# Shaping a minibinder against Crp

The target is Crp, a DNA-binding transcriptional dual regulator from Gallionellaceae.

Target sequence: MPNNSALLEEIGSMLIQSDLFSHLPATELSAAAHYFGIDNIAQDETLYEEGDIGNFMCIVHSGNIAVTKANQNGQQVETVTLGRGRTLGEMAVLDGETRSATCKATEDTVLLTLSKEALDQMLEEHPRIGSNIIRTVAVSLSRRLHKAAGQLVGHLV

The site combines a helix near the target's N-terminus with neighbouring strands and loops. A 73-residue minibinder faces it mainly through its second and fourth helices.

Starting binder: MKEFWESLSKAEKEIVSMYLRLAKKAGVSPEDVEAVLEAFKNSYEKASTPKERRKALQELNKRFAELLDKAEQ

This is the structural model for those sequences.
Amino acid sequence: MPNNSALLEEIGSMLIQSDLFSHLPATELSAAAHYFGIDNIAQDETLYEEGDIGNFMCIVHSGNIAVTKANQNGQQVETVTLGRGRTLGEMAVLDGETRSATCKATEDTVLLTLSKEALDQMLEEHPRIGSNIIRTVAVSLSRRLHKAAGQLVGHLV
Amino acid sequence: MKEFWESLSKAEKEIVSMYLRLAKKAGVSPEDVEAVLEAFKNSYEKASTPKERRKALQELNKRFAELLDKAEQ
């Protein structure tokens, strides 16, 4: 985990640009930055596949990730694309289930990465940051559920 | 080194550029920076898959973070 003050400030400046951390004060961003790594994924590279064991989540800092699921015929159907500021991989890290979708980069992408272990440590050491993260994720999941339920009703004709 | 730089993806350049800027600001010796870059170049050029190239960059991330931590202490 990074300890250098300038590196932590850089990571914090990336976190404030994200949906998950955009409303946190600077002191909380600095604390949260300790737990994140910086990584990349090349265009067309698969980050993880549906059914994989999930031990990390990400925030897109730059680039784009396509989220796909297999339909009944085994064909990959794109459900959403995730650009700057968006979060992915949080479900498996939070609920302990396997990856619910396949994630593949559509451009060269810079990611902020948070391991399950680092998330658990952050929640223990900084429960106020943790409660904000969990609330933000819960709202995001609630919105996805409402949208999915509406689409399902529309197809029941 | 310039030719190698041009071979990097936009995302790889963004990350390496960030570390170079931070290392300069922290006063990391040019010798230490060059050593990390040379190791990265060697691993990156041997890589035959995107996954192997990503691992090379992950090692660069680790080495720069260590240099930055050391310079602050």

Binder helix 2 lies against the target's nonpolar Ala6, Leu7, Ile38 and Val110 and pairs a positive charge with target Glu10. Helix 4 runs from target Glu45, past Asn40 and Asp39, to Asn4 and Ser5. All structures and binding effects described here are computed, not measured. Each round mutates the template, meaning the best design so far, and is judged against it.

1. The mutation E12K makes the design less likely to bind, by the model. Binder Glu12, on helix 2, only grazes target Asn40, whereas lysine packs against it and forms a hydrogen bond. Nearby, binder residues 9 to 11 gain hydrogen bonds to target Asp108, while packing on target Asp108 and Thr109 disappears. The added bonds may not repay that loss. The starting design remains the template.

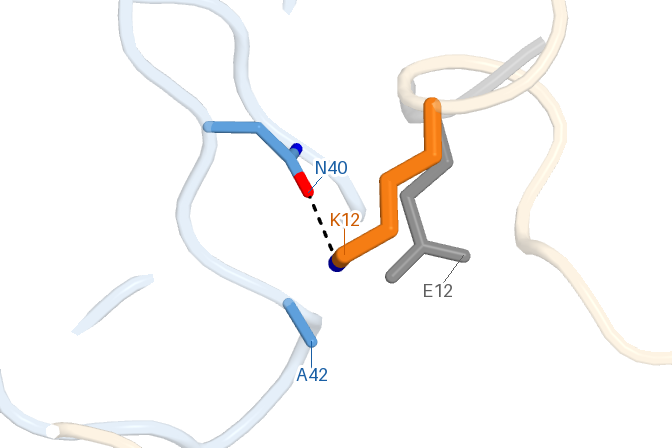
E12K beside target Asn40 and Ala42, with the old side chain gray, the new one orange and target residues blue. Here and below, any dashes link polar atoms that lie close in one sampled model; a bond that most other predictions lack is treated as absent in the text.

2. With E12V, E14F, P50A and E72A together, predicted binding becomes far less likely. The variant cannot be placed reliably on the target. It lacks the side chains through which binder Glu14 hydrogen-bonds to target Ser62 and binder Glu72 to target Asn4 and Ser5, but no single mutation can be blamed. All four are discarded.

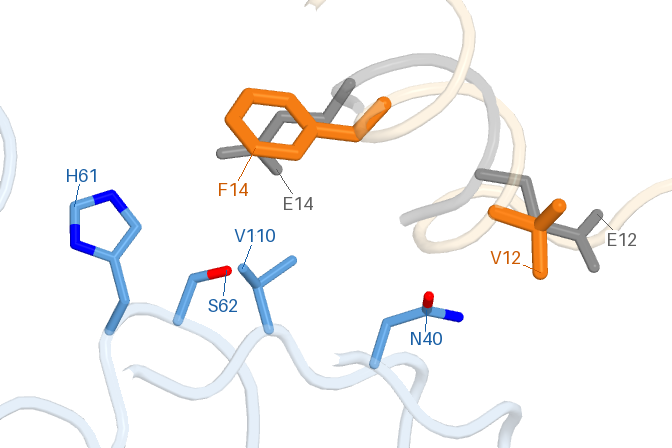
E14F and E12V with target Asn40, His61, Ser62 and Val110.

3. E12M alone yields a design that the model finds far less likely to bind. No dependable bound arrangement emerges, which the faint contact between binder Glu12 and target Asn40 does not explain. Since lysine also fares poorly, the glutamate may matter for its charge or for the binder's own structure. It stays.

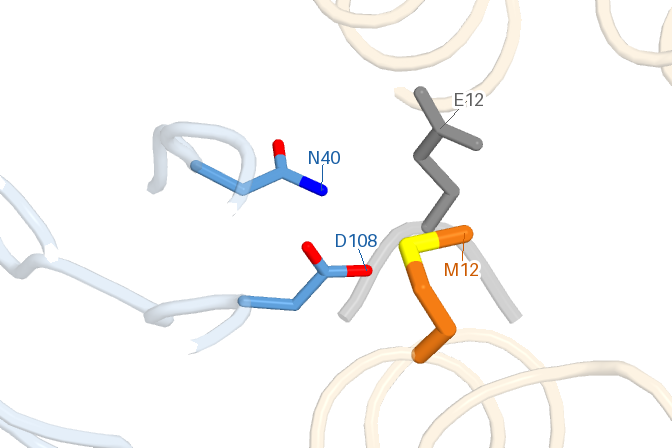
E12M near target Asn40 and Asp108.

4. L68E leaves the binder much less likely to bind, according to the model. Leu68, on binder helix 4, rests against target Asn4 and makes a backbone hydrogen bond to it; glutamate holds no lasting contact. Farther along the helix, packing on target Asp39 and Asn40 also goes, suggesting that the leucine helps seat the whole helix. The mutation is dropped.

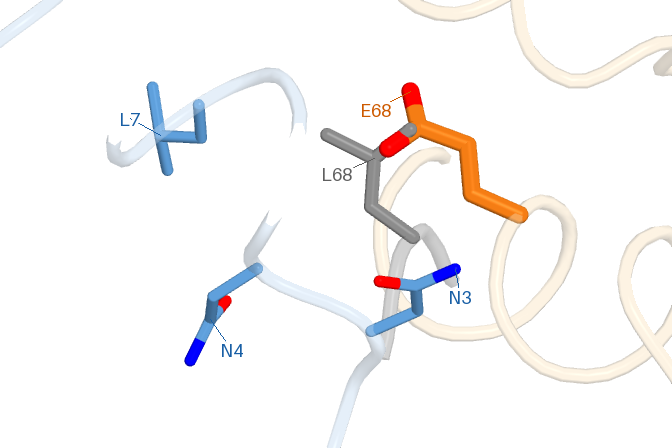
L68E with target Asn3, Asn4 and Leu7.

5. L57M makes the design more likely to bind, by the model. Both side chains pack against target Asn40, while binder Arg54 and Gln58 stop packing on target Asp39. Flexible, unbranched methionine may fit the strand more comfortably, although the contacts alone do not account for the gain. This variant becomes the template.

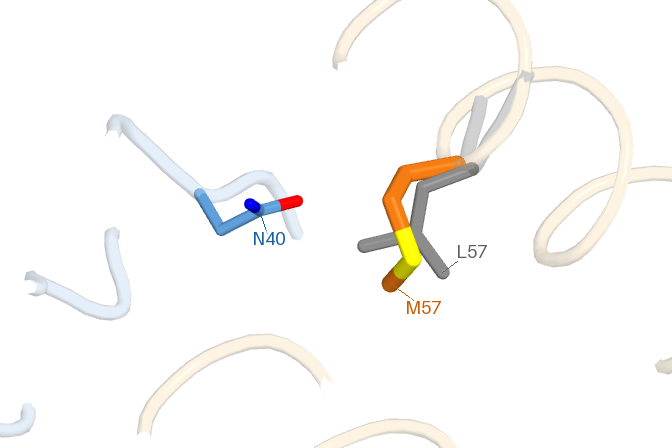
L57M beside target Asn40.

6. After K25R, the modelled likelihood of binding is about the same. Neither lysine nor arginine keeps a steady hold on the target from this helix 2 position, and the positive charge is preserved. The template retains Lys25.

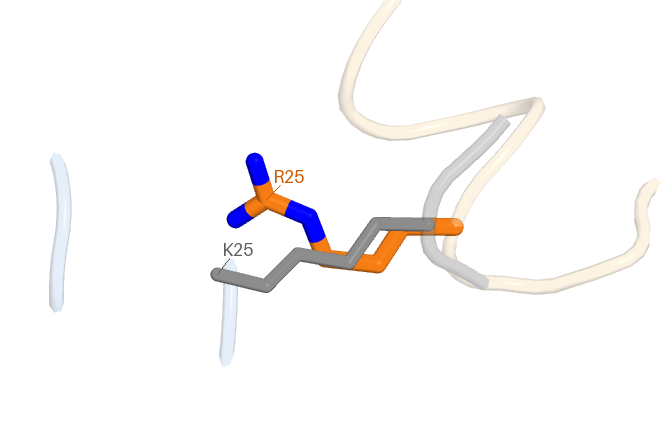
K25R, with no target residue near enough to be drawn.

7. P50N has little effect on how likely the model considers binding. Asparagine leans on target Glu45 just as proline does. Binder Gln58 loses its hydrogen bond to target Asp39, and binder Leu68 its packing on target Leu7, without evident cost. Pro50 is kept.

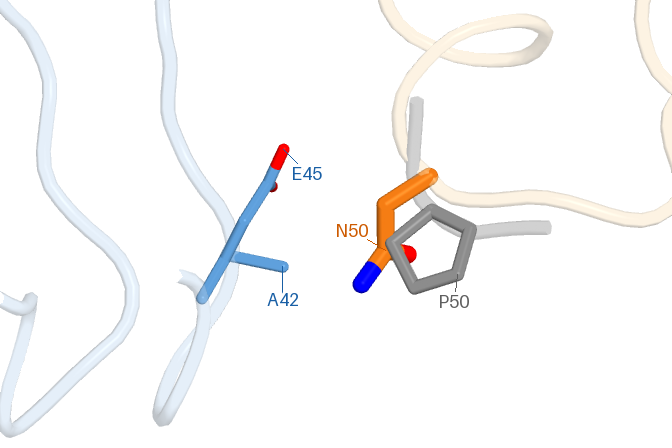
P50N near target Ala42 and Glu45.

8. The M18L variant is about as likely to bind as the template, by the model. Binder Met18 spans target Glu10 and Ile38, whereas the shorter leucine reaches only Glu10. This particular contact with Ile38 thus seems dispensable, but the template keeps methionine.

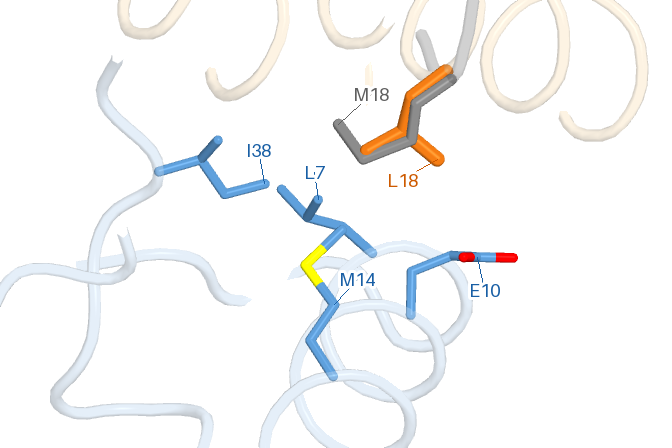
M18L among target Leu7, Glu10, Met14 and Ile38.

9. With R54W, the predicted chance of binding hardly moves. In the current template, binder Arg54 forms a salt bridge with target Asp39, packs on target Asn40 and hydrogen-bonds to its backbone. Tryptophan instead packs on Asp39 and hydrogen-bonds to it, and the same Gln58 and Leu68 contacts lapse as in round 7. A positive charge appears optional here, though Arg54 remains.

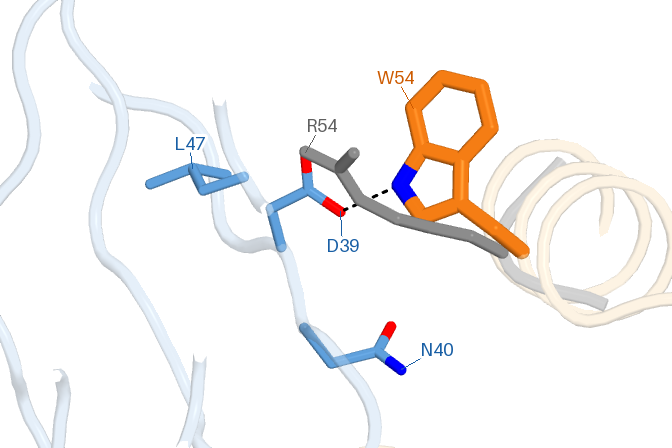
R54W with target Asp39, Asn40 and Leu47.

10. Combining E12S, R21K, L22I and M57L makes binding far less likely in the model. Binder Ser12 hydrogen-bonds to target Asp108, Lys21 preserves the salt bridge to target Glu10, and Ile22 still covers target Ala6 and Leu7. However, binder residue 57 shifts from target Asn40 to Ala42, and packing on target Asp108 and Thr109 is lost. Earlier rounds cast suspicion on removing Glu12 and Met57, without settling the cause. The set is rejected.

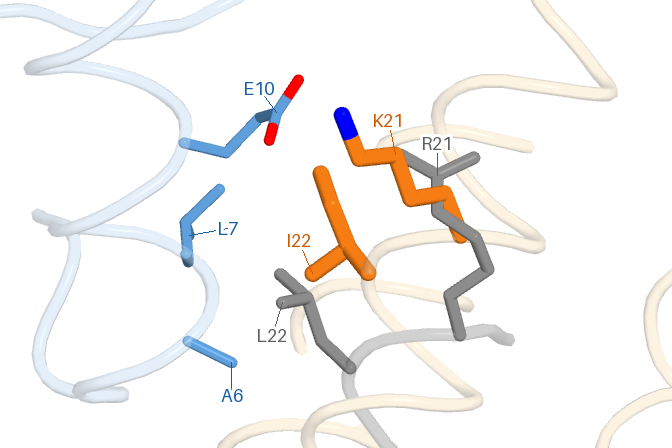
L22I and R21K facing target Ala6, Leu7 and Glu10.

11. Y19W gives a design that is more likely to bind, by the model. Like tyrosine, tryptophan packs against target Leu7, and its broader ring plausibly covers that nonpolar side chain better. Binder Leu22 also gains contact with target Glu10, while binder Glu72 stops packing on target Ser5. Trp19 joins Met57 in the template.

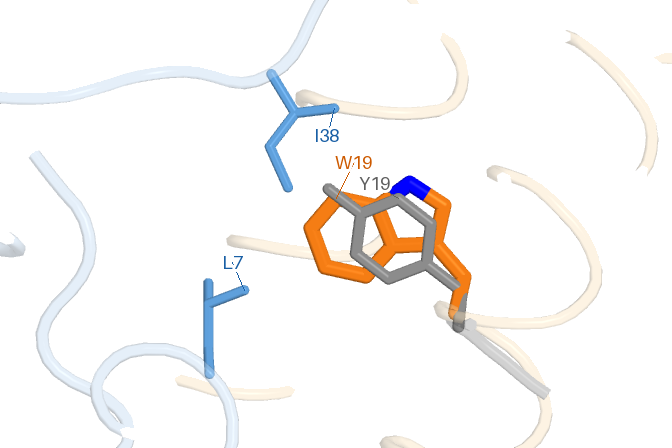
Y19W beside target Leu7 and Ile38.

12. The model finds binding about equally likely after K51D. Binder Lys51 merely brushes target Glu45, and aspartate makes no persistent contact, so the position is probably too peripheral for a charge reversal to matter. Binder Glu72 loses its hydrogen bond to the backbone of target Ser5. The template is unchanged.

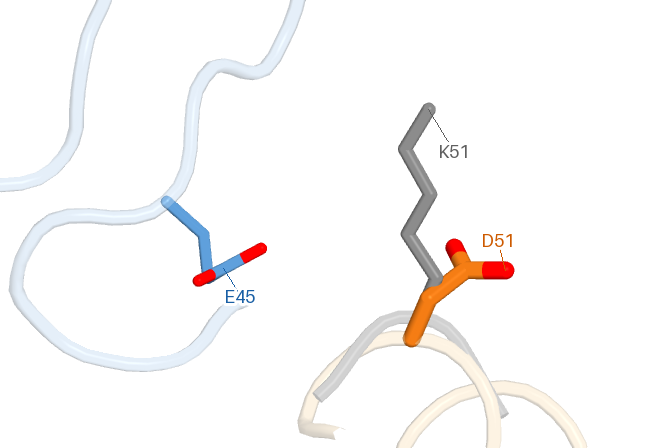
K51D near target Glu45.

13. S9N, K25R, A26E and N61Q together make predicted binding more likely. Binder Asn9 packs on target Asp108 as serine does. Binder positions 25 and 26, previously just at the edge of contact, now both press on target Ala6, with Arg25 forming a salt bridge to target Glu9 and Glu26 a hydrogen bond to target Asn4. Binder Gln61 keeps the hydrogen bond to the backbone of target Ile38 and adds packing, while Arg54 moves its salt bridge from target Asp39 to Glu45. Longer side chains seem to extend the interface, but none can be credited individually, and K25R alone is neutral in round 6. All four enter the template.

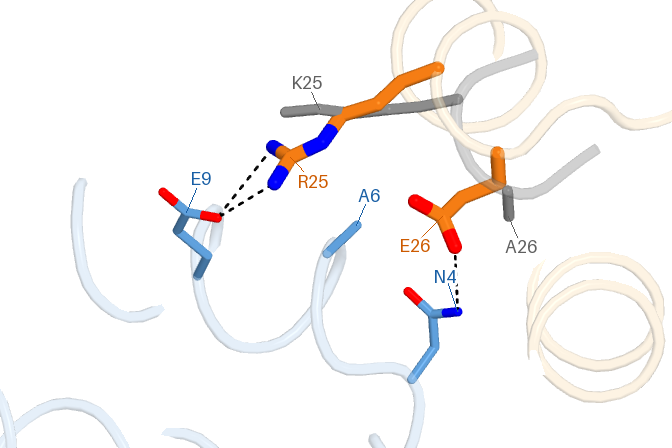
K25R and A26E with target Asn4, Ala6 and Glu9.

14. A variant carrying E14D, L22F, R54V and E72M is far less likely to bind, by the model. It has no trustworthy position on the target, so explanations are tentative. Aspartate may fall short of target Ser62, phenylalanine may crowd target Ala6 and Leu7, and valine and methionine cannot reproduce the polar links to target Glu45 and Ser5. None is adopted.

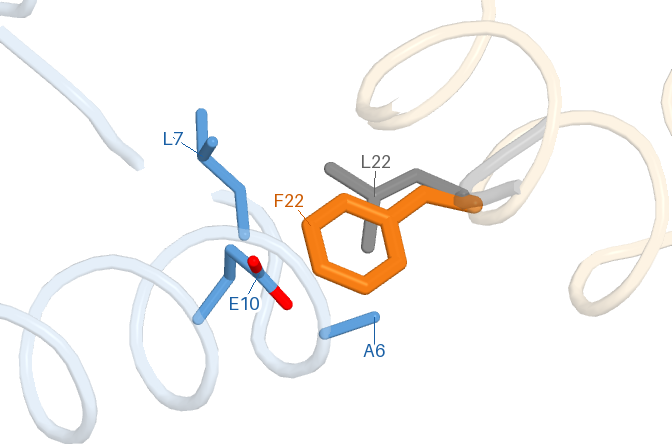
L22F, with the variant overlaid on the template's pose, near target Ala6, Leu7 and Glu10.

15. With A11K, I15N, Q61M and E72Y, the computed likelihood of binding falls steeply. Again the binder's placement is uncertain. Lysine may be too large where binder Ala11 meets target Asp108 and Thr109, and asparagine puts a polar group where binder Ile15 covers target Ile38 and Val110. The other two mutations could also contribute. The template stands.

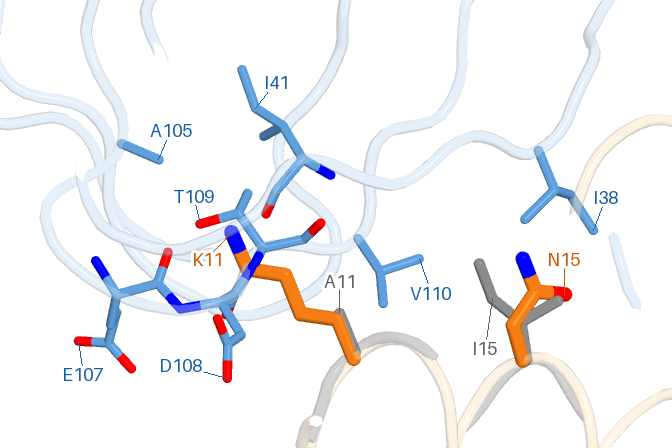
A11K and I15N, overlaid on the template's pose, with target residues including Ile38, Asp108, Thr109 and Val110.

16. D69L leaves the design roughly as likely to bind, in the model's estimate. Binder Asp69 hydrogen-bonds to the backbone of target Asn4, whereas leucine only skims target Pro2, Asn3 and Asn4. Binder Gln61 also loses its packing on target Ile38. The aspartate's bond apparently contributes little, perhaps because water competes for it. Asp69 is retained.

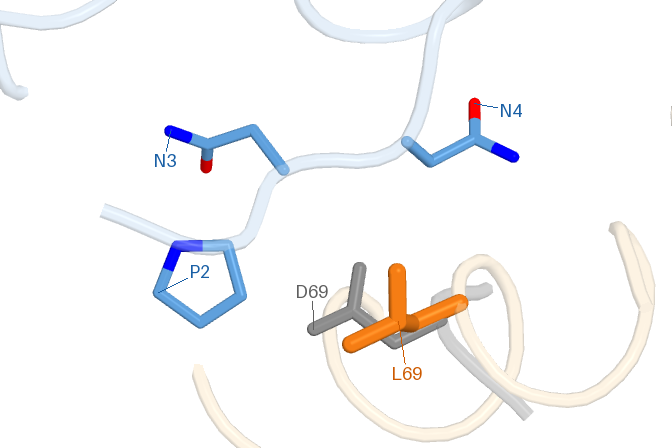
D69L beside target Pro2, Asn3 and Asn4.

17. L22R makes the design far less likely to bind, by the model. Binder Leu22 sits on target Ala6 and Leu7; arginine gives up Leu7 and forms salt bridges with target Glu9 and Glu10. Meanwhile binder Arg21 and Arg25 lose their own bridges to those glutamates. The new charge seems merely to displace existing partners while sacrificing nonpolar packing. Leu22 stays.

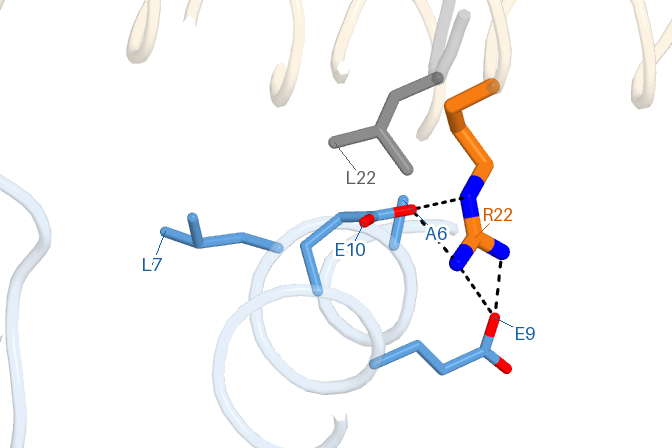
L22R among target Ala6, Leu7, Glu9 and Glu10.

The best design is the template from round 13, carrying S9N, Y19W, K25R, A26E, L57M and N61Q. By the model, it is far more likely to bind than the starting design, and its interface is predicted with confidence.

Final binder: MKEFWESLNKAEKEIVSMWLRLAKREGVSPEDVEAVLEAFKNSYEKASTPKERRKAMQELQKRFAELLDKAEQ

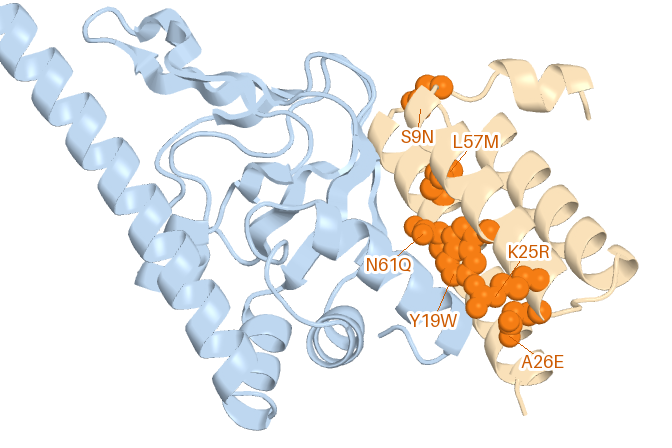
The final complex, with the target pale blue, the binder pale orange and side chains that differ from the start as orange spheres.

For this target, the predictions favor a nonpolar centre on binder helix 2: Ile15 against target Ile38 and Val110, a large aromatic at 19 against target Leu7, and leucine at 22 over target Ala6 and Leu7. On helix 4, they favor methionine at 57 beside target Asn40 and leucine at 68 beside target Asn4. Single mutations support each of these except Ile15.

Around this centre, the favored design uses long polar side chains, whose separate contributions are less certain. Binder Arg21 and Arg25 pair with target Glu10 and Glu9, while binder Glu14, Glu26, Gln61 and Glu72 hydrogen-bond to target Ser62, Asn4, the Ile38 backbone and Ser5, respectively. Binder positions 18, 50, 51, 54 and 69 tolerate the single substitutions tried. The predictions argue against replacing binder Glu12, despite its slight contact, against charged replacements for Leu22 or Leu68, and against adding polar bonds at the expense of existing packing and charge pairs.